Designing a minibinder against the sulfur carrier protein ThiS

How does a helical protein grip a surface where nonpolar side chains lie among charged ones? This site on the sulfur carrier protein ThiS mixes alanine, valine, leucine and proline with glutamates and arginines, spread over strands, loops and a short helix. Covering nonpolar groups is generally favorable, but taking water away from a charge is costly unless a suitable partner replaces it.

The target sequence is: MTITVLVNGERRALEDPVELGALVARFTSAPSGVAAALNETVVPRSRWAATRLAEGDRVEILTAVQGG

The starting design, an 84-residue minibinder, is: DDELIDEFLEETAKLFKQIKKGGSFKKLFKIARKLVKIYRKVRKKIKKTKDSKKKAKLEKILKLLVMLIQILLAIMEKIEKKQQ

Predicted complex (target, then binder):
């Protein structure tokens, strides 16, 4: 079963269930310099594994520029 | 351009004020939400900007936004732990 979320303003289909941490790992391999927000609410890294995504969620993956 | 920079500087000033006061989780959370919105606007502007000088300036602001958001999250986590 799939859900659709917005990631950085673009629609993405994801296999449900999916946690925020898994989504972030798909979009960046950077070990640091990455933050995430769910529905305009910042989510600390310690909560990414426990933060489940739902249909229609908006996720912002906040990355530093390359080499940063 | 200048409008996004002004918004960024304004929210940064609010953040430093809250840090000095030992700011509340709720106020820091509101600042974080505004920084995320500014990040989104800056990211969109970078995609549309072709002038290399303007683009480099916006990329610096984007780096600073990510750094500030990470600092803010670390502070909010510490506040949360102390309340336990």
């Amino acid at each position: 079963m799939t859900i659709t979320v917005l990631v950085n303003g673009e629609r993405r289909a994801l296999e449900d269930p999916v946690e925020l941490g898994a989504l972030v790992a798909r979009f960046t391999s950077a070990p640091s310099g990455v933050a995430a927000a769910l529905n305009e609410t910042v989510v600390p890294r310690s909560r990414w594994a426990a933060t489940r995504l739902a249909e229609g969620d908006r996720v912002e993956i906040l990355t530093a520029v390359q080499g940063g | 351009d200048d409008e996004l920079i002004d918004e960024f500087l304004e929210e940064t000033a609010k953040l430093f004020k809250q840090i000095k006061k030992g700011g509340s989780f709720k106020k820091l959370f509101k600042i974080a939400r505004k920084l995320v919105k500014i990040y989104r606007k800056v990211r969109k502007k970078i995609k549309k900007t072709k002038d290399s000088k303007k683009k480099a300036k916006l990329e610096k602001i984007l780096k600073l936004l990510v750094m500030l958001i990470q600092i803010l999250l670390a502070i909010m986590e510490k506040i949360e732990k102390k309340q336990q």

All structures and binding effects here are predicted by computation, and none was measured in an experiment. The binder faces ThiS with its second and third helices. Each step makes several replacements in the baseline, the best design so far, and every replacement is in the binder.

1. What happens when Tyr39Phe in helix 2 is combined with Ile69Val in helix 3? The result is a predicted gain, and the variant becomes the baseline. Phe39 still lies against target Glu60 and Leu62, although without a hydroxyl it loses the hydrogen bond to the backbone of target Thr63. The smaller Val69 still reaches target Leu62, while binder Gln70 loses its hydrogen bond to the backbone of target Val34. The ring at position 39 seems to matter more than the hydroxyl, but the contacts do not explain the gain or show which replacement brings it.

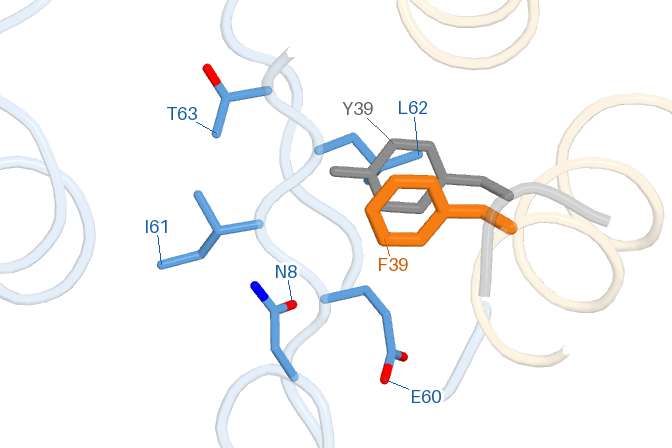
Tyr39Phe is shown with the old side chain in gray, the new one in orange, and target Asn8, Glu60, Ile61, Leu62 and Thr63 in blue. These views use one predicted model apiece and draw its polar contacts as dashes; some don't hold up in repeat predictions, and the text doesn't count them.

2. How does the design fare with Arg40His, Val66Gln and Gln70Phe? It ranks lower, so the baseline stays. Binder Arg40 has a salt bridge to target Glu40, Val66 rests on target Leu62 and Thr63, and Gln70 meets target Gly33. The variant docks differently: His40 grazes target Val65, Gln66 leans on that same residue, and Phe70 has no lasting partner. Removing a charge pair while making a nonpolar contact polar may undermine the original arrangement.

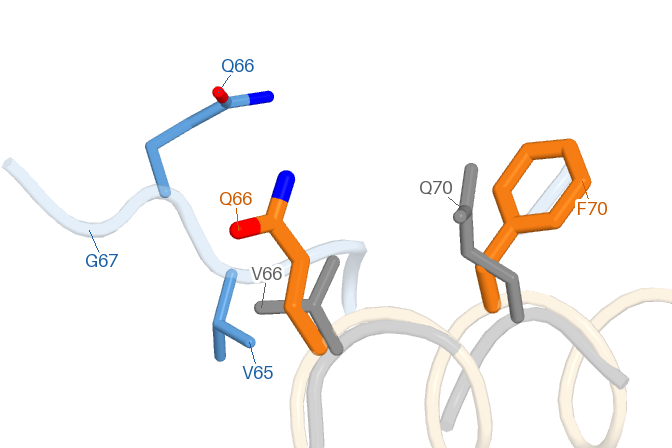
Val66Gln and Gln70Phe appear near target Val65, Gln66 and Gly67, with the old binder laid onto the new pose.

3. What if Val66Gln is paired with Arg33Tyr instead? A large predicted loss follows, and neither is kept. In the baseline, Arg33 on helix 2 forms a salt bridge with target Glu40, which tyrosine cannot do, and Val66 offers target Leu62 a nonpolar surface. The variant cannot be placed reliably on ThiS, so its contacts are unknown. Gln66 has now appeared in two losses, each time alongside the removal of an arginine, so the blame remains unsettled.

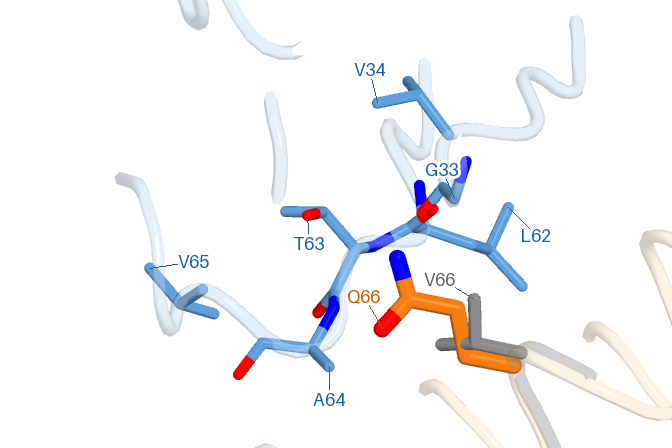
Val66Gln is drawn near target Leu62, Thr63 and Ala64, with the variant laid onto the earlier design's pose.

4. Where do Val36Pro, Lys47Arg and Leu73Phe leave the design? It ranks far lower and is set aside. The baseline's Val36 touches target Ala37 and Glu60, Lys47 pairs with target Glu10, and Leu73 covers target Val42 and Pro44. No dependable complex emerges for the variant. Proline is a natural suspect because it interrupts backbone hydrogen bonding within helix 2, though the bulkier Phe73 could also crowd the interface. Arg47 at least preserves the charge.

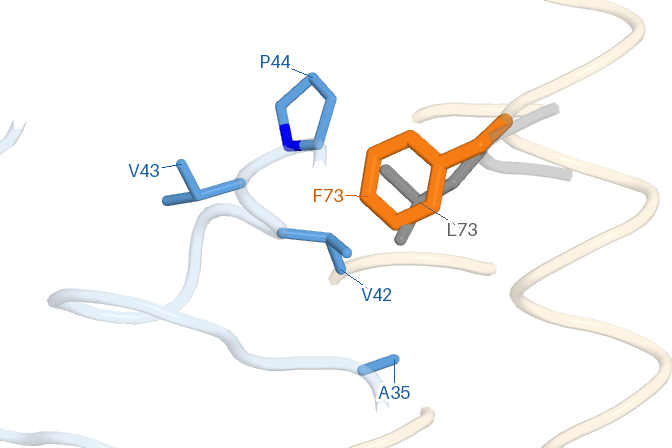
Leu73Phe is shown with target Ala35, Val42, Val43 and Pro44.

5. What is the effect of Lys37Arg with Glu59Lys? Together they are predicted to boost binding, and both enter the baseline. Arg37 on helix 2 keeps the lysine's close contact and salt bridge with target Glu40. Position 59 on helix 3 has no steady partner before or after, and binder Val69 eases away from target Leu62. Arginine's flat guanidinium group may suit the carboxylate better, or the more positive overall charge may help near the target's glutamates.

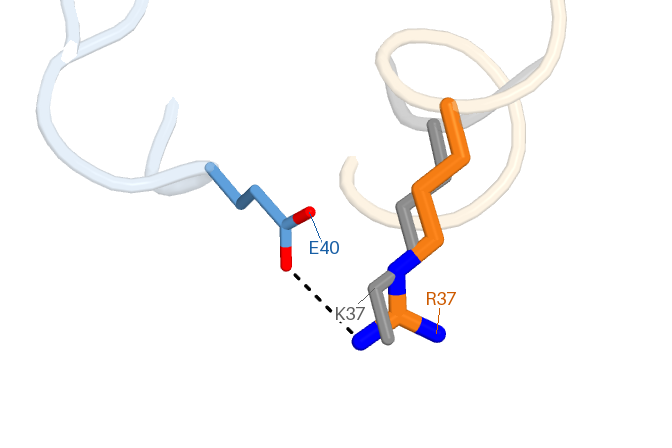
Lys37Arg is shown beside target Glu40.

6. How do Phe29Met, Arg33Met and Val69Leu compare with the baseline? They give a large predicted loss and are dropped. Met29 keeps the contact with target Thr41 and adds target Val42, Met33 touches both of these as well as target Glu40, and Leu69 remains marginal. Contacts shift along helix 2: binder Arg43 gains a salt bridge to target Glu60, while binder Arg37 fits less closely against target Glu40. New contacts evidently need not mean a better design. Losing the positive charge at position 33 is one plausible cost.

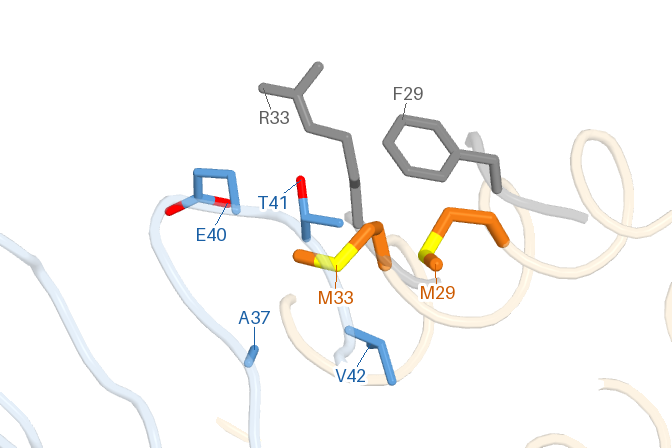
Arg33Met and Phe29Met are drawn with target Ala37, Glu40, Thr41 and Val42.

7. What comes of Arg37Trp and Lys59Asp? They are predicted to diminish binding, and the baseline holds. Trp37 only brushes target Glu40, where arginine makes a salt bridge, and Asp59, like the lysine, has no regular contact. A new salt bridge from binder Arg43 to target Glu60 does not rescue the design. Both replacements make the binder less positive, so the loss could reflect the missing local pair, the overall charge, or both.

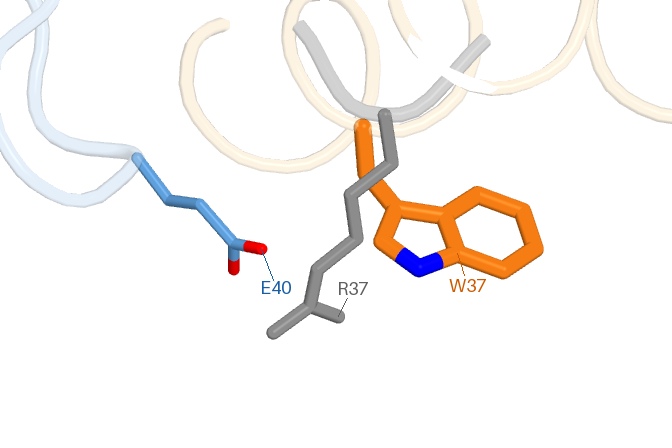
Arg37Trp appears next to target Glu40.

8. How does the binder respond to Arg40Gln, Val66Ile and Glu77Lys? It ranks far lower, and all three are discarded. The baseline's Arg40 bridges to target Glu40 and Glu60, an attraction that neutral glutamine cannot match. Ile66 adds bulk where valine meets target Leu62 and Thr63, and Lys77 reverses the charge of a side chain resting on target Pro44. Any of these could be costly, and the variant yields no trustworthy binding geometry to tell them apart.

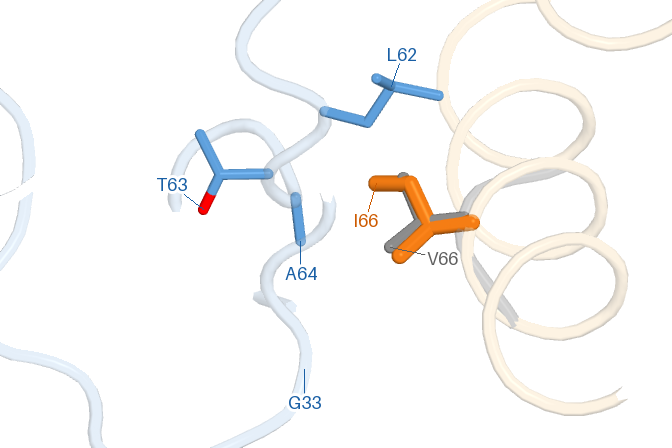
Val66Ile is shown with target Gly33, Leu62, Thr63 and Ala64.

9. What follows from Arg37Tyr, Arg40Glu and Glu80Lys? The predicted loss is large, leaving the baseline unchanged. Each original residue is part of a salt bridge: Arg37 with target Glu40, Arg40 with target Glu40 and Glu60, and Glu80 with target Arg47. The variant's placement is too uncertain to read, but in the old arrangement binder positions 40 and 80 would now repel their former partners. Mismatched charge is therefore a likely explanation.

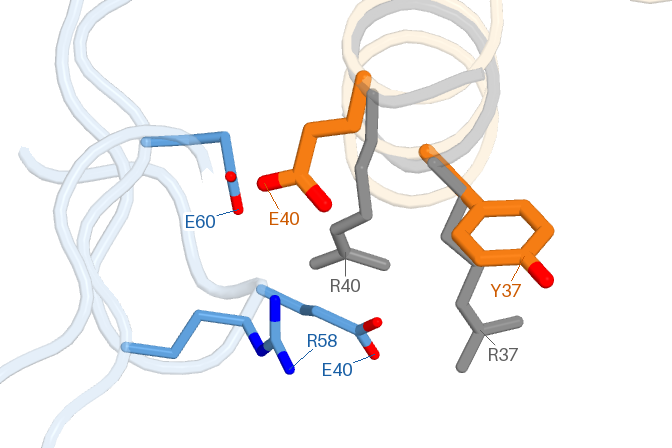
Arg40Glu and Arg37Tyr are drawn near target Glu40, Arg58 and Glu60, with the variant laid onto the earlier design's pose.

10. What do Val36Thr and Lys59Phe do? The pair ranks lower and is not carried forward. Thr36 keeps valine's contact with target Glu60 but loses the one with target Ala37, while Phe59 makes only a glancing contact with target Ala64. Threonine resembles valine in shape but swaps a methyl for a hydroxyl, probably a poorer neighbor for alanine. The loss of positive charge at position 59 may contribute too.

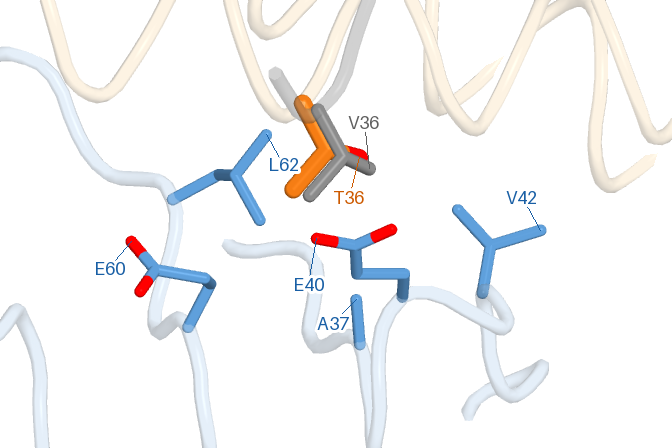
Val36Thr is shown among target Ala37, Glu40, Val42, Glu60 and Leu62.

11. How does the combination of Lys26Arg, Ala32Gly and Leu65Ile fare? It ranks higher and becomes the baseline. Neither position 26 nor position 65 engages the target steadily in either design. Removing the methyl at position 32 leaves only a faint contact with target Val42, which binder Phe29 now reaches, and binder Phe39 loses touch with target Ile61. Glycine usually destabilizes a helix, but here it may let helix 2 settle differently against the target's loop. Its share of the gain is not isolated.

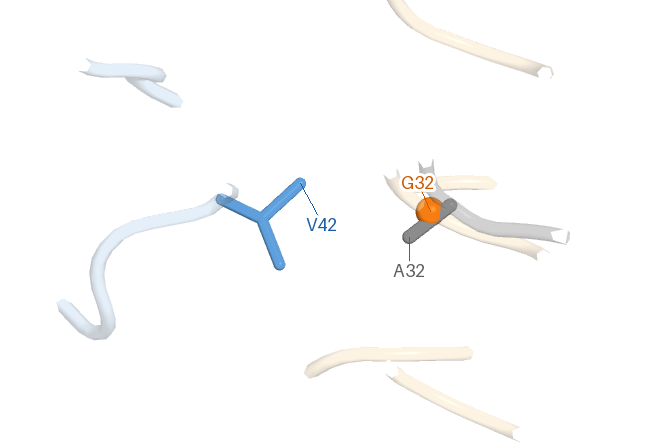
Ala32Gly is drawn beside target Val42.

12. What results from Arg40Lys together with Leu72Glu? This is a predicted loss, so the baseline remains. Lys40 keeps the salt bridge to target Glu40 and still touches target Glu60, but no longer pairs with its charge. Binder Arg43 takes up that pairing, while the binder's Phe29 and Phe39 lose contact with target Val42 and Glu60, respectively. Lysine may span the glutamates less well than arginine does. Alternatively, Glu72 may be costly because it puts a charge at the edge of the target's nonpolar Val42.

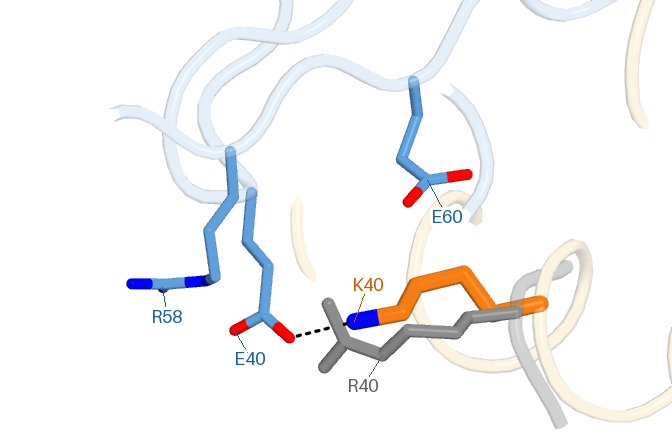
Arg40Lys appears with target Glu40, Arg58 and Glu60.

13. Where does a variant with Arg33Thr and Lys63Trp rank? It ranks lower and is not kept. Arg33 lies along target Glu40 and hydrogen bonds to target Thr41, whereas the short Thr33 offers just a hydrogen bond to the backbone of target Glu40. On helix 3, Trp63 loses the lysine's contact with target Ala64 despite being larger. Long, flexible, positive side chains may suit both positions, and added contacts elsewhere, such as binder Val69 with target Ala35, do not compensate.

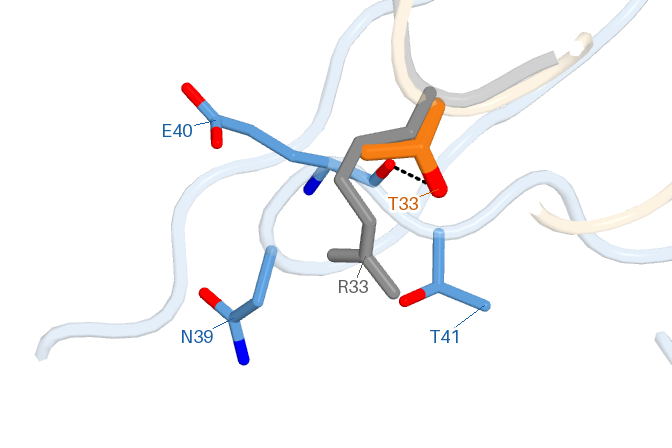
Arg33Thr is shown with target Asn39, Glu40 and Thr41.

14. What is the outcome of Val36Ile with Arg43Gln? Predicted binding is about the same, and the baseline is retained. Ile36 keeps valine's contacts with target Ala37 and Glu60 and extends to target Glu40, Val42 and Leu62. Gln43 stays against target Asn8 but loses the hydrogen bond to its backbone, and binder Phe29 slips off target Val42. Position 36 apparently has room for a slightly larger nonpolar group, although a gain from one replacement could be masking a loss from the other.

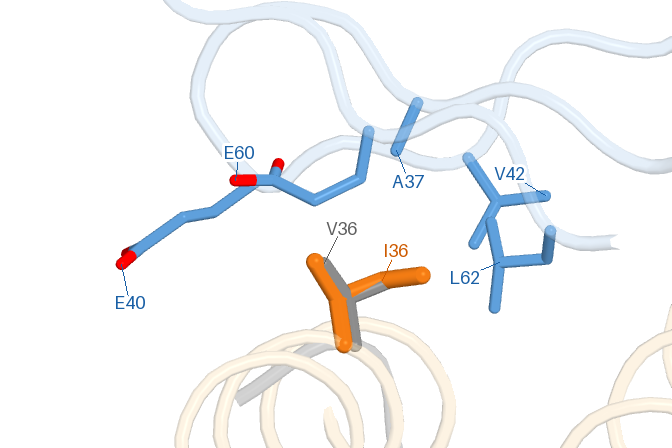
Val36Ile is drawn among target Ala37, Glu40, Val42, Glu60 and Leu62.

15. How do Arg43Lys and Lys63Leu affect the design? They are predicted to diminish binding, and both are left behind. Lys43 hydrogen bonds to target Asn8, the arginine's partner, and adds a salt bridge to target Glu60. Leu63 preserves the contact with target Ala64. These contacts do not account for the loss, though binder Phe29 again leaves target Val42, and leucine removes a positive charge from helix 3.

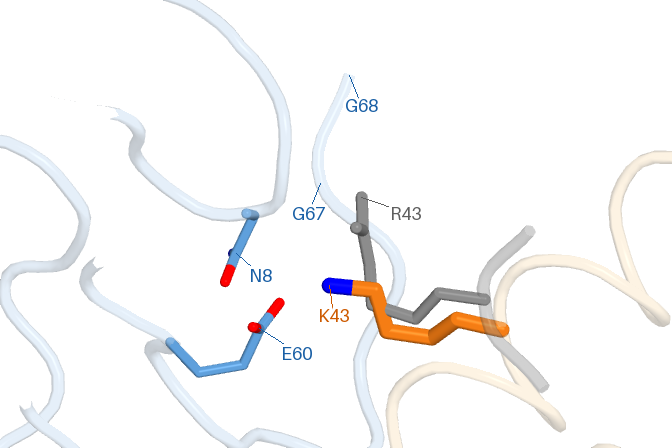
Arg43Lys is shown with target Asn8, Glu60, Gly67 and Gly68.

16. What happens with Glu10Arg, Phe29Tyr and Leu64Gln, one in each binder helix? They bring a predicted gain and join the baseline. Tyr29 covers target Thr41 and Val42 just as phenylalanine does, and binder positions 10 and 64 have no persistent target contact before or after. The contacts thus offer no explanation. A more polar surface or a more positive overall charge might help, and the tyrosine cannot be credited alone.

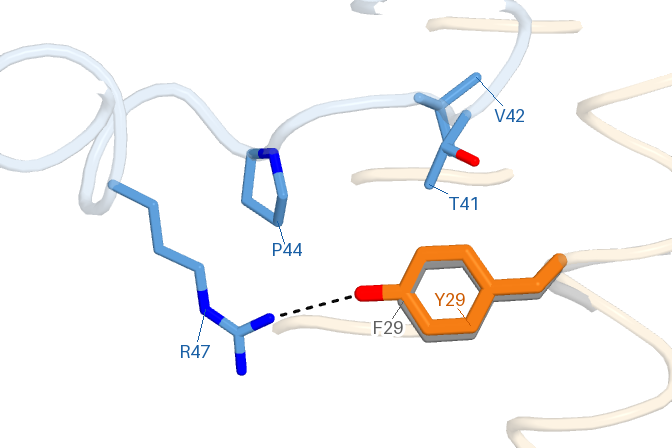
Phe29Tyr appears with target Thr41, Val42, Pro44 and Arg47.

17. What do Lys21Ala and Met76Ile bring? The variant ranks higher and takes over as the baseline. Position 21 in helix 1 has no steady target partner in either form. In helix 3, Met76 presses against target Val42, whereas Ile76 only skims target Val42 and Pro44. The neighboring binder Glu77 now rests on target Pro44 and hydrogen bonds to the backbone of target Arg45. The shorter isoleucine may allow this end of the helix to sit closer, though Ala21 could also help by favoring helical structure.

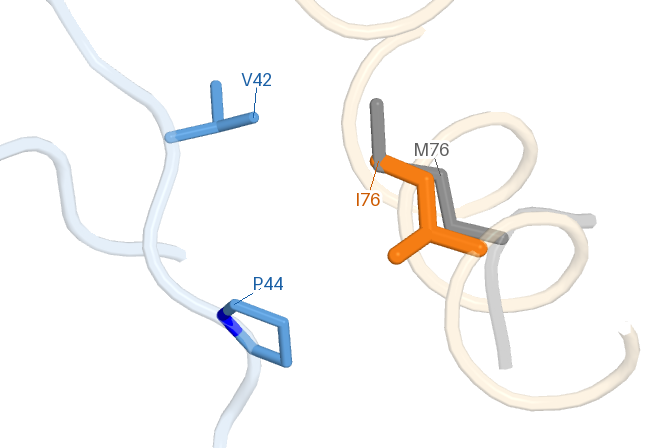
Met76Ile is drawn beside target Val42 and Pro44.

18. How does the design fare with Asp1Asn, Leu9Glu and Leu62Met? Its rank is essentially unchanged, so the baseline stands. These binder positions lie at the chain's start, in helix 1 and in helix 3, and none holds a steady contact with ThiS before or after. Binder Arg43 gains a salt bridge to target Glu60, a pairing that once more appears without a predicted gain.

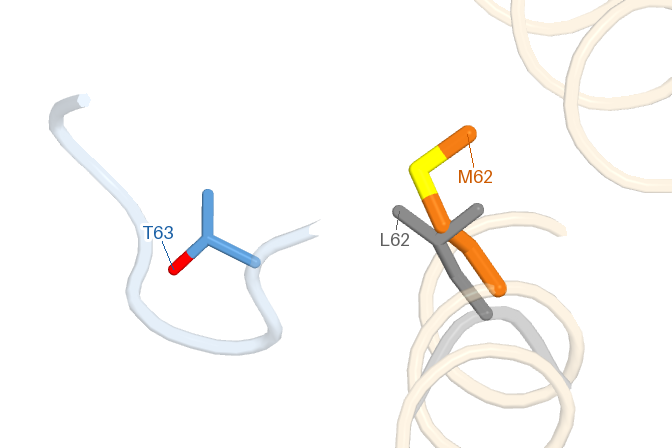
The binder's Leu62Met is shown with target Thr63.

The best design overall is the baseline from step 17, which carries the replacements from steps 1, 5, 11, 16 and 17. It ranks far higher than the starting design, and its interface is predicted with confidence.

Its sequence is: DDELIDEFLRETAKLFKQIKAGGSFRKLYKIGRKLVRIFRKVRKKIKKTKDSKKKAKLKKILKQIVMLVQILLAIIEKIEKKQQ

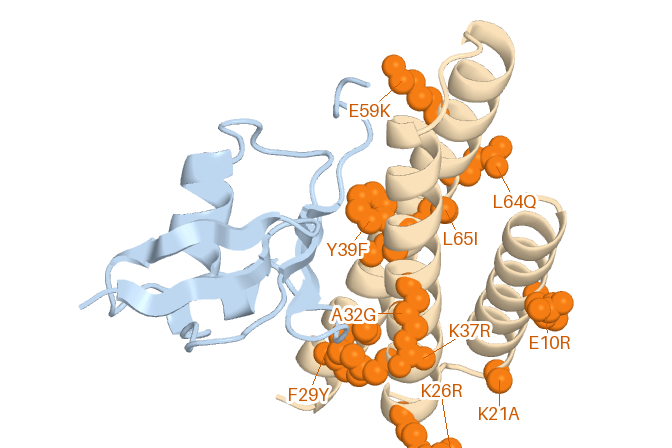
The whole final complex is shown with the target in pale blue, the binder in pale orange, and the side chains that differ from the start as orange spheres.

What, then, does ThiS want from a binder? Because replacements always come in groups, each preference is an inference. The predictions favor a positive face on helix 2, with Arg33, Arg37 and Arg40 gathered around target Glu40, Arg43 at target Asn8, and Lys47 paired with target Glu10. Toward the end of helix 3 they favor keeping acidic residues, with Glu77 at the backbone of target Arg45 and Glu80 opposite target Arg47.

Among these charges, the favored designs place fitted nonpolar surfaces: an aromatic ring at position 29 over target Thr41 and Val42, valine or isoleucine at 36 against target Ala37, Phe39 and Val66 around target Leu62, and Leu73 over target Val42 and Pro44. They keep Lys63 by target Ala64 and Gln70 by target Gly33, and accept shorter side chains at binder positions 32, 69 and 76.

The predictions argue against removing the arginines around target Glu40, reversing interface charges, putting polar groups at binder positions 36 or 66, and placing proline within helix 2. They favor matched charge and well-placed nonpolar groups over simply adding contacts.